# Nanobody substitutions against dihydroneopterin aldolase

The nanobody covers a surface of dihydroneopterin aldolase formed by two helical stretches and the loop between them, where hydrophobic side chains lie among polar and charged ones.

Target sequence: MDTVFIEGLEVDTLIGAYDWERGIRQCLRLDLTFGWDIRPAAENDELEKALDYAEVTVAIDRFAQASRFELVETFAECLAAGLMNQFGIPWLRLRVTKPGVNTRASALGVEIERGCR

Starting nanobody: QVQLQESGGGLVQPGSSLRLSCAASGFGFGRYAMHWVRQAPGKGPEWVSIINNKGNYTNYATSVKGRFSISRDNPSKTLYLQMNSLRPEDSAVYYCARGFFFPGVPGEILLLDYRGQGTQVTVSS

The predicted pose of the binder on its target:
């Protein structure tokens, strides 16, 4: 299956379980790969048949603005489900990277895969 | 310019039905999920329902599930809300909106973009 991708998308959201995290927005890095057959849109250059990754980006940013999750796992799970449902995406891979909050690791995160290729 | 125009509201008795319409223009209607949002006097906006761009995914607020049905006709750029078994607590101004819905994010009003004046629904005995 063909793919469409968005790499290095940065969003601000409330994330983390510590008290100090509940009062500030933190930047998450998102890397997304979507299963999408691009041939129907390309046949007649029809925008309506393409995955509109610009609109996906807007949706992701608004999701992050509204989100108040403690866990990156929950953030990833809810984002994936919402994108798949609203854009008709049959499969995606999502990597969510949170910058490290201590000196021992520069970043941590999750990578999930949902749906069928 | 994005324009959304709601219609079909009115004054009805409890248990009645109404069908709301929203005429859309100025954007690629078939590319967007569409929503209904309602606002009663003195309250904040309440999300009511979503339909995705293709019309094959719908969802509803718990308070209206089983009574309301959202639909769309992309060729005519029109969104609908069929409201059955209306109750006094359904009284509100109803707005259509474009935007995105995400499970696990309650009160997703911040994800919506609405521009119309709304249509008043009043349910009173």
């Amino acid at each position: 299956m063909d793919t469409v991708f968005i790499e290095g998308l940065e969003v601000d959201t409330l994330i983390g379980a510590y008290d100090w995290e509940r009062g500030i927005r933190q930047c998450l890095r998102l890397d997304l790969t979507f299963g999408w057959d691009i041939r129907p849109a390309a046949e007649n250059d029809e925008l309506e048949k393409a995955l509109d990754y610009a609109e996906v980006t807007v949706a992701i940013d608004r999701f992050a603005q509204a989100s108040r999750f403690e866990l990156v796992e929950t953030f990833a799970e809810c984002l994936a489900a919402g994108l798949m449902n609203q854009f008709g995406i049959p499969w995606l891979r999502l990597r969510v990277t949170k910058p490290g909050v201590n000196t021992r690791a520069s970043a941590l995160g999750v990578e999930i895969e949902r749906g069928c290729r | 310019q994005v324009q959304l125009q709601e219609s079909g509201g009115g004054l009805v008795q409890p248990g009645s039905s109404l069908r709301l319409s929203c005429a859309a223009s100025g954007f690629g209607f078939g590319r967007y999920a569409m929503h209904w949002v309602r606002q009663a006097p003195g309250k904040g906006p309440e999300w009511v329902s979503i339909i995705n761009n293709k019309g094959n995914y719908t969802n509803y607020a718990t308070s209206v599930k089983g009574r309301f049905s959202i639909s769309r006709d992309n060729p005519s750029k029109t969104l609908y809300l069929q409201m059955n078994s209306l109750r006094p607590e359904d009284s509100a101004v109803y707005y259509c909106a474009r935007g995105f819905f995400f499970p696990g994010v309650p009160g997703e009003i911040l994800l919506l973009d609405y521009r119309g004046q709304g249509t008043q629904v009043t349910v009173s005995s």

All structures and outcomes here are computed, and none is measured. Each step is compared with the baseline, the best design up to that point, which changes only where stated. Residues are numbered sequentially along each chain, without an antibody scheme, and CDR1, CDR2 and CDR3 are the binder's recognition loops.

## Step 1: Y32L + N53Y + F102H

What happens with one substitution in each CDR?

Prediction: The combination is expected to reduce affinity. Neither the starting design nor this variant can be placed reliably on the target, so contacts cannot explain the decline.

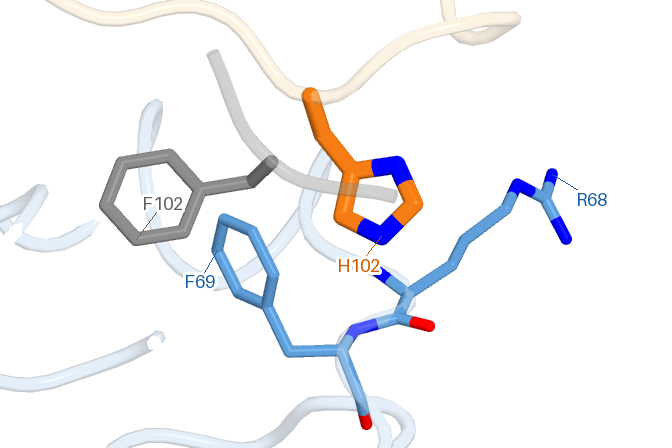
F102H near target R68 and F69, with the old binder overlaid on the new pose, the old side chain gray, the new one orange and target residues blue. These views use one predicted model apiece and draw its polar contacts as dashes; the text goes by what most predictions agree on, which may be fewer bonds.

## Step 2: L112I

Does it matter if this CDR3 leucine becomes its isomer?

Prediction: L112I is expected to enhance affinity greatly and becomes the baseline. The binder now has a credible placement, although I112 only grazes target R62. Isoleucine branches closer to the backbone than leucine, so it may help by shaping CDR3.

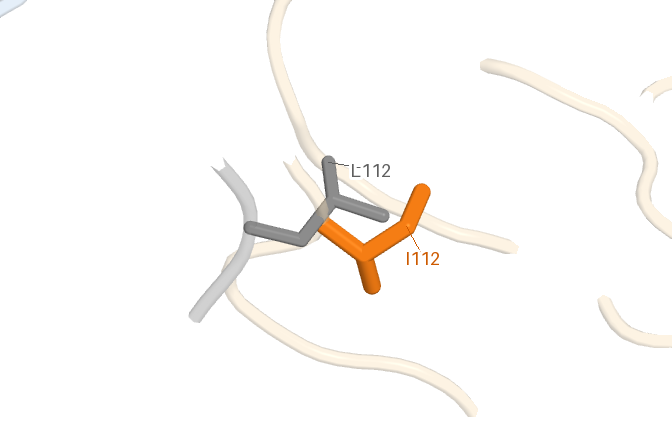
L112I, with no target residue near enough to draw.

## Step 3: L111N

How does a polar amide fare in place of the neighboring leucine?

Prediction: L111N is predicted to be harmful. Leucine rests against target R62, whereas asparagine hardly reaches it, and binder F102 loses contact with target L79. The hydrocarbon stem of arginine may suit leucine better.

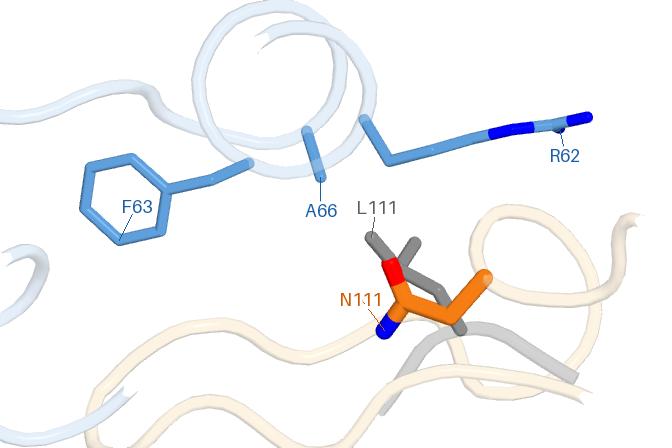
L111N beside target R62, F63 and A66.

## Step 4: H35S + G104V + L111Y

What if a CDR1 residue shrinks while two in CDR3 grow?

Prediction: Together they are expected to reduce affinity sharply. In the baseline, binder H35 has no consistent target partner, G104 brushes target C78, and L111 lies against target R62. The variant has no dependable placement. Crowding in CDR3 is plausible, but no single substitution can be blamed.

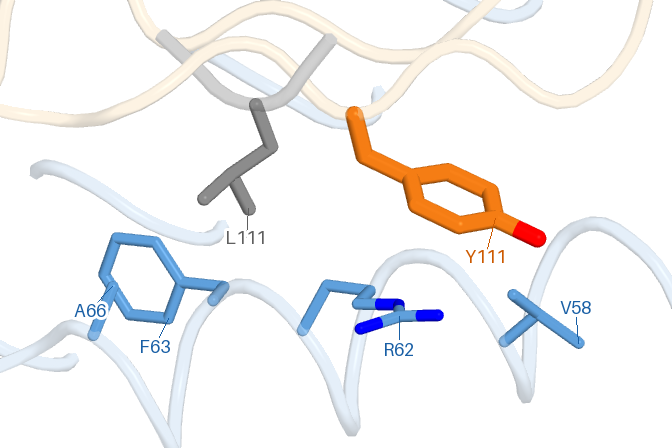
L111Y with target V58, R62, F63 and A66.

## Step 5: F101Y

What does adding a hydroxyl to this CDR3 ring do?

Prediction: F101Y is predicted to be harmless, with no clear gain, and is not kept. Both residues hydrogen-bond to target Q86 through the backbone, which may explain why the hydroxyl matters little. A new hydrogen bond from binder Y57 to target N85 brings no net benefit.

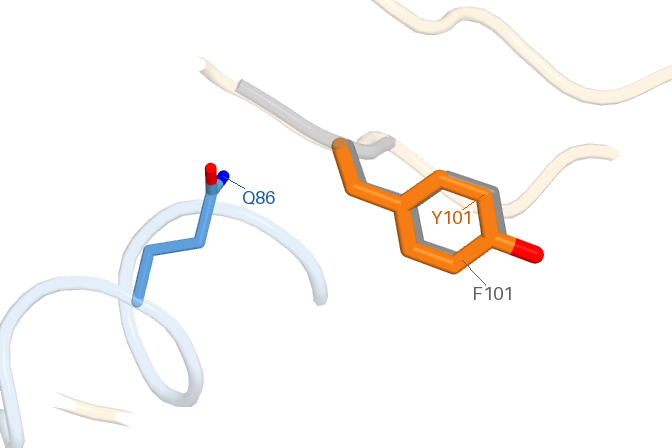
F101Y next to target Q86.

## Step 6: F101G

What if the same position has no side chain?

Prediction: A large reduction in affinity is expected from F101G. The binder's position becomes uncertain, and with it the backbone bond to target Q86. Since phenylalanine and tyrosine both serve, a ring may brace the loop where glycine leaves it too flexible.

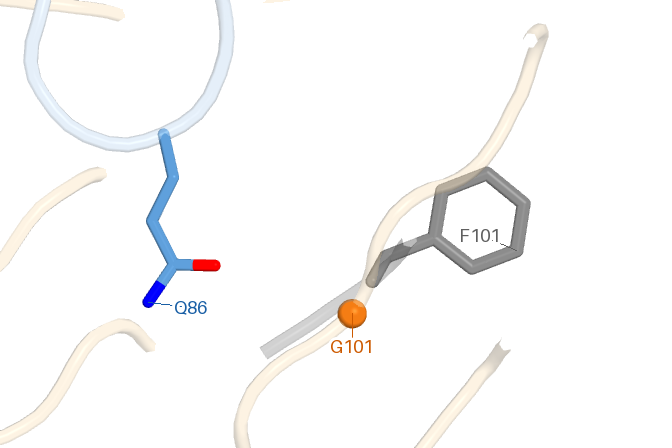
F101G next to target Q86.

## Step 7: F102M

How does flexible methionine compare with the next phenylalanine in CDR3?

Prediction: F102M is predicted to be very harmful. The ring nestles among target A59, F63, L79, G82 and L83, spanning both helices, while methionine meets C78 and A81 instead. Binder F100 trades target R62 for F63 and G82, and binder R31 reaches target D52. Hydrophobicity alone seems insufficient to hold the original arrangement.

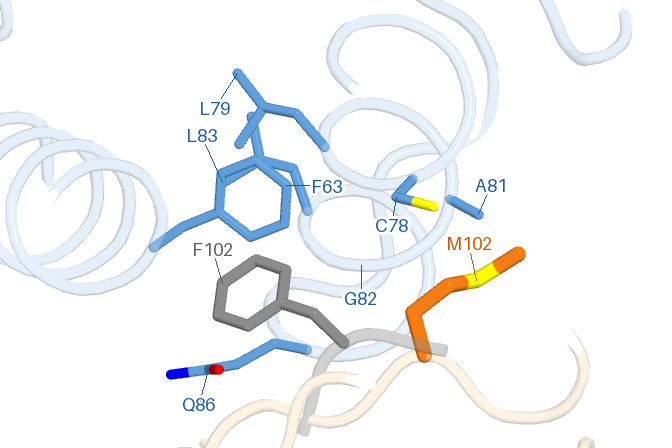
F102M among target F63, C78, L79, A81, G82 and L83.

## Step 8: F102Y

And if position 102 keeps its ring but gains a hydroxyl?

Prediction: F102Y is expected to reduce affinity severely. The well-defined seat between the helices gives way to an uncertain placement. This nonpolar site probably offers the hydroxyl neither room nor a hydrogen-bond partner, although the same swap is tolerated at binder position 101.

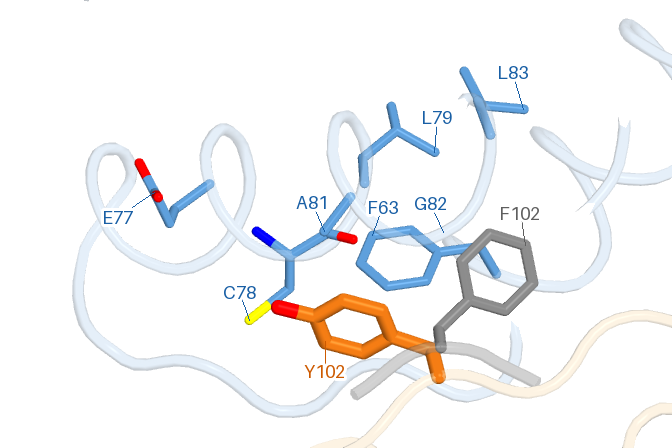
F102Y among target F63, E77, C78, L79, G82 and L83.

## Step 9: L111W

What comes of a large aromatic side chain at CDR3 position 111?

Prediction: L111W is predicted to be harmful. Tryptophan keeps leucine's contact with target R62, and binder R31 gains one with target E48, but binder F102 parts from target L79. Asparagine causes that same loss, suggesting that leucine's shape helps seat the rest of the loop.

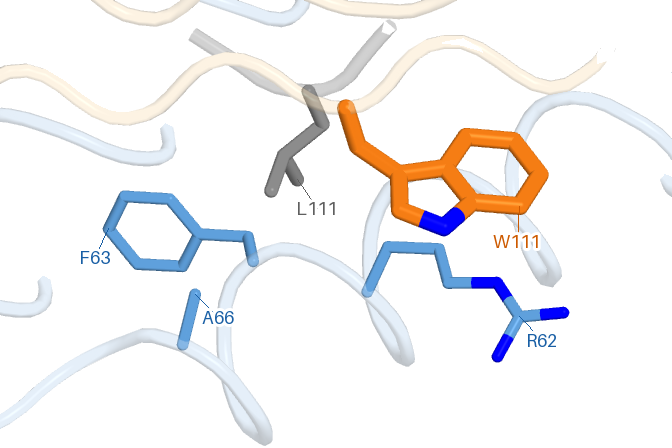
L111W beside target R62, F63 and A66.

## Step 10: I50P

How does the binder respond to proline in CDR2?

Prediction: I50P is expected to reduce affinity greatly. Isoleucine makes no lasting contact with the target, yet the variant cannot be positioned with confidence. Proline restricts the backbone and lacks an amide hydrogen, so it may disturb the nanobody's own structure.

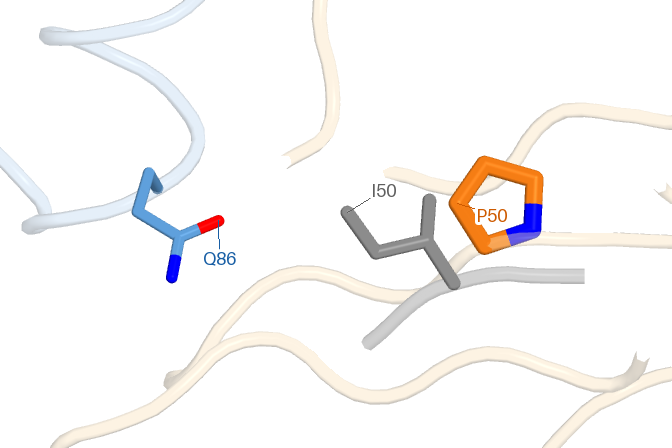
I50P with target Q86.

## Step 11: I109H

What follows when histidine replaces this CDR3 isoleucine?

Prediction: I109H is predicted to be highly harmful. I109 has no regular partner on the target, but with histidine no reliable binding arrangement emerges. Contacts leave this unexplained, though the hydrophobic side chain may support the loop.

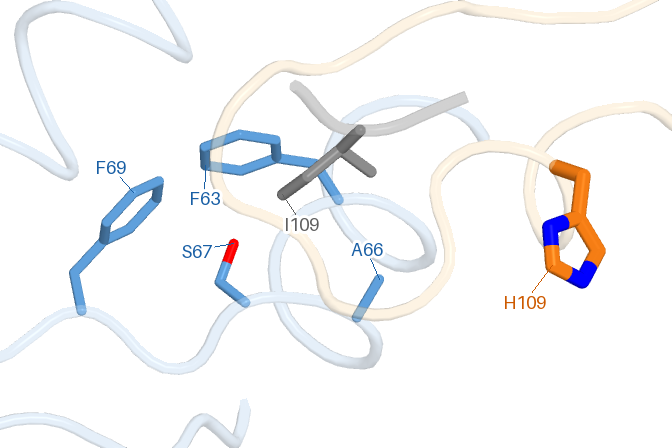
I109H near target F63, A66, S67 and F69, with the variant overlaid on the earlier design's pose.

## Step 12: G28T + Y57E + L110N

What is the effect of a more polar residue in each CDR?

Prediction: The set is expected to enhance affinity, and all three join the baseline. Binder positions 28 and 57 lack persistent target contacts before and after. N110, unlike the leucine, settles against target Q65 and A66, while binder L111 leaves target R62. The new contacts may account for the gain, but their share cannot be isolated.

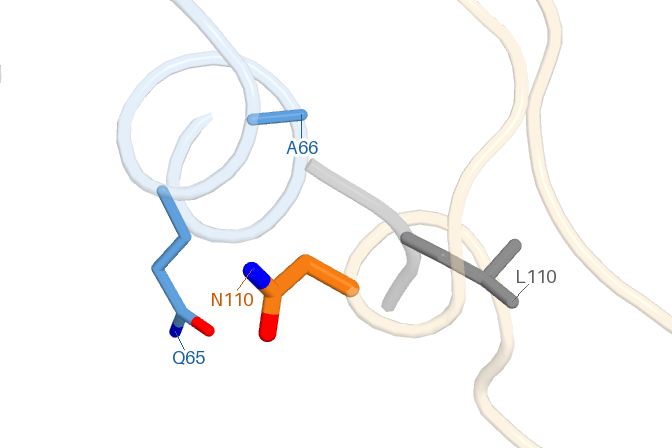
L110N near target Q65 and A66, with the old binder overlaid on the new pose.

## Step 13: E108S

What if a CDR3 glutamate becomes a small, neutral serine?

Prediction: E108S is predicted to be helpful and is carried forward. Glutamate leans on target A66 and serine only skims it, so packing does not explain the gain. Removing a charge beside a nonpolar residue may lower the cost of shedding water.

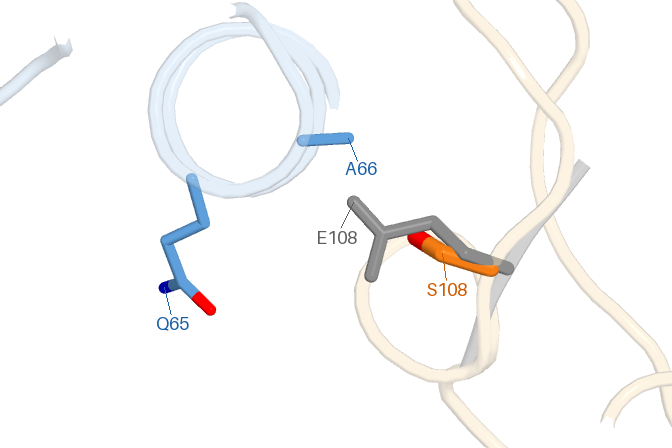
E108S beside target Q65 and A66.

## Step 14: R98Y

How does tyrosine compare with arginine at the base of CDR3?

Prediction: R98Y is expected to reduce affinity steeply. Arginine forms a salt bridge with target E55, which neutral tyrosine cannot do, and the variant's placement is unresolved. The charge pair probably anchors this side of the interface.

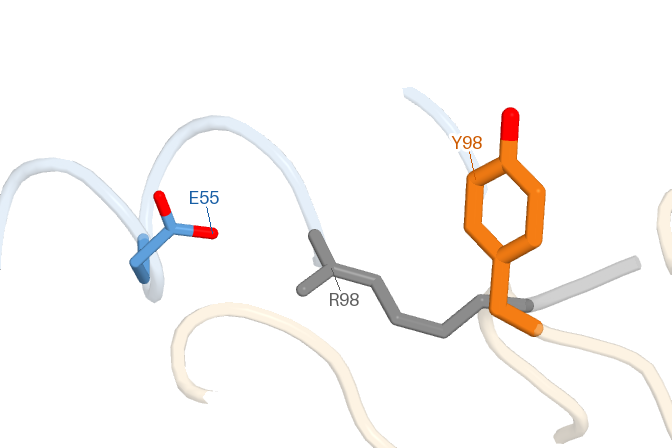
R98Y with target E55.

## Step 15: D113P

What happens when proline replaces an acidic residue late in CDR3?

Prediction: D113P is predicted to be very harmful. Aspartate sits near the like charge of target E55, whereas proline lightly touches target R62. Binder L111 regains R62, but R98 loses its salt bridge to target E55, and binder N53 and K54 lose their hydrogen bonds to target N85. Backbone distortion may outweigh any relief from repulsion.

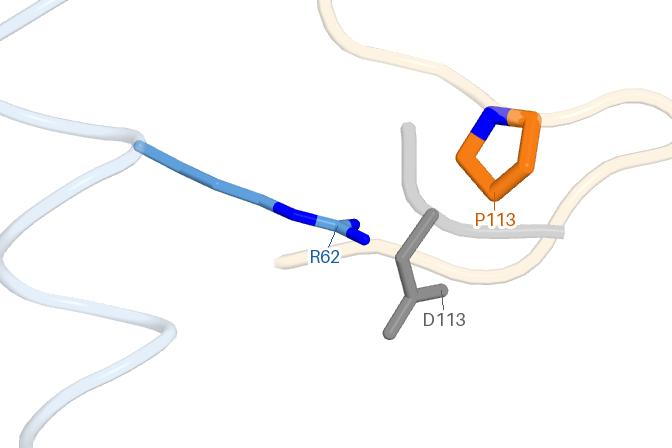
D113P near target R62, with the old binder overlaid on the new pose.

## Step 16: P106Y

What about exchanging the proline midway along CDR3 for tyrosine?

Prediction: P106Y is expected to leave affinity about the same, so the baseline stands. Proline's faint contact with target A66 disappears, as do the bonds from binder N53 and K54 to target N85. New packing may compensate, with binder F100, V105 and S108 meeting target E55, S67 and A66, respectively.

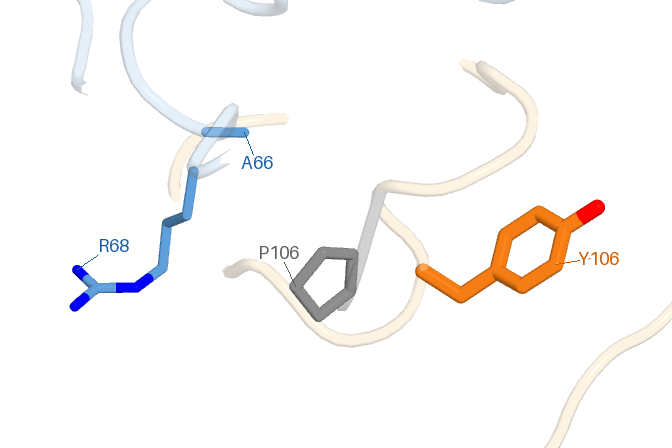
P106Y near target A66 and R68.

## Step 17: I112Q

How does polar glutamine fare at CDR3 position 112?

Prediction: I112Q is predicted to be strongly harmful. The backbone hydrogen bond that I112 makes with target R62 in this baseline survives, and binder L111 regains R62. However, binder R98 loses its salt bridge to target E55, and N110 leaves target A66. As leucine also fares poorly, isoleucine's branching may hold the loop in register.

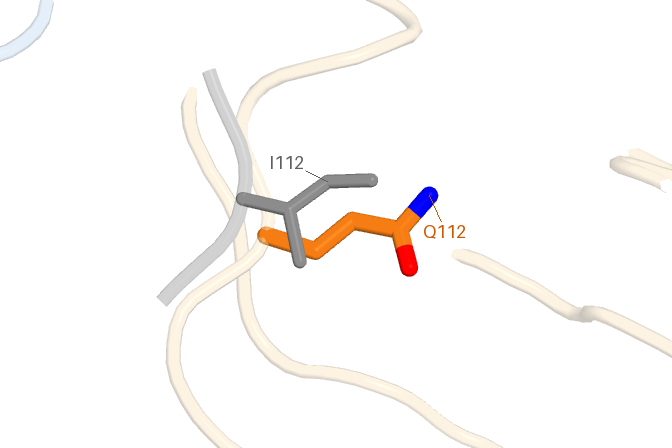
I112Q, with no target residue within drawing range.

## The resulting design: G28T + Y57E + E108S + L110N + L112I

The best design in the series comes from step 13 and is predicted to bind far better than the start. Its modelled interface is moderately confident.

Final sequence: QVQLQESGGGLVQPGSSLRLSCAASGFTFGRYAMHWVRQAPGKGPEWVSIINNKGNETNYATSVKGRFSISRDNPSKTLYLQMNSLRPEDSAVYYCARGFFFPGVPGSINLIDYRGQGTQVTVSS

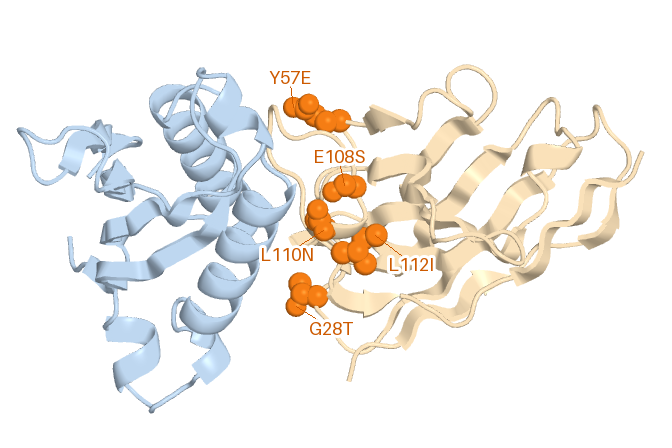
The whole final complex, with the target pale blue, the binder pale orange and side chains that differ from the start as orange spheres.

## What does this target want from a binder?

The predictions favor a hydrophobic center supplied by CDR3. Binder F102 sits among target A59, F63, L79, G82 and L83, where neither methionine nor tyrosine can replace it. Around it, binder F100 covers target V58, A59, R62 and Q86, P103 meets target A81, and V105 meets target F63, A66 and F69.

Polar partners line the rim. Target E55 takes a salt bridge from binder R98 and a hydrogen bond from Y32, while target N85 bonds with binder N53 and K54. Binder N110 hydrogen-bonds to the backbone of target Q65.

Elsewhere in the binder, the predictions favor isoleucine at 112, leucine at 111, an aromatic ring at 101 and serine over glutamate at 108. They disfavor proline at 50 or 113, glycine at 101, histidine at 109 and tyrosine at 98. Several of these positions make little side-chain contact with the target, which suggests that supporting the loops matters alongside the contacts themselves.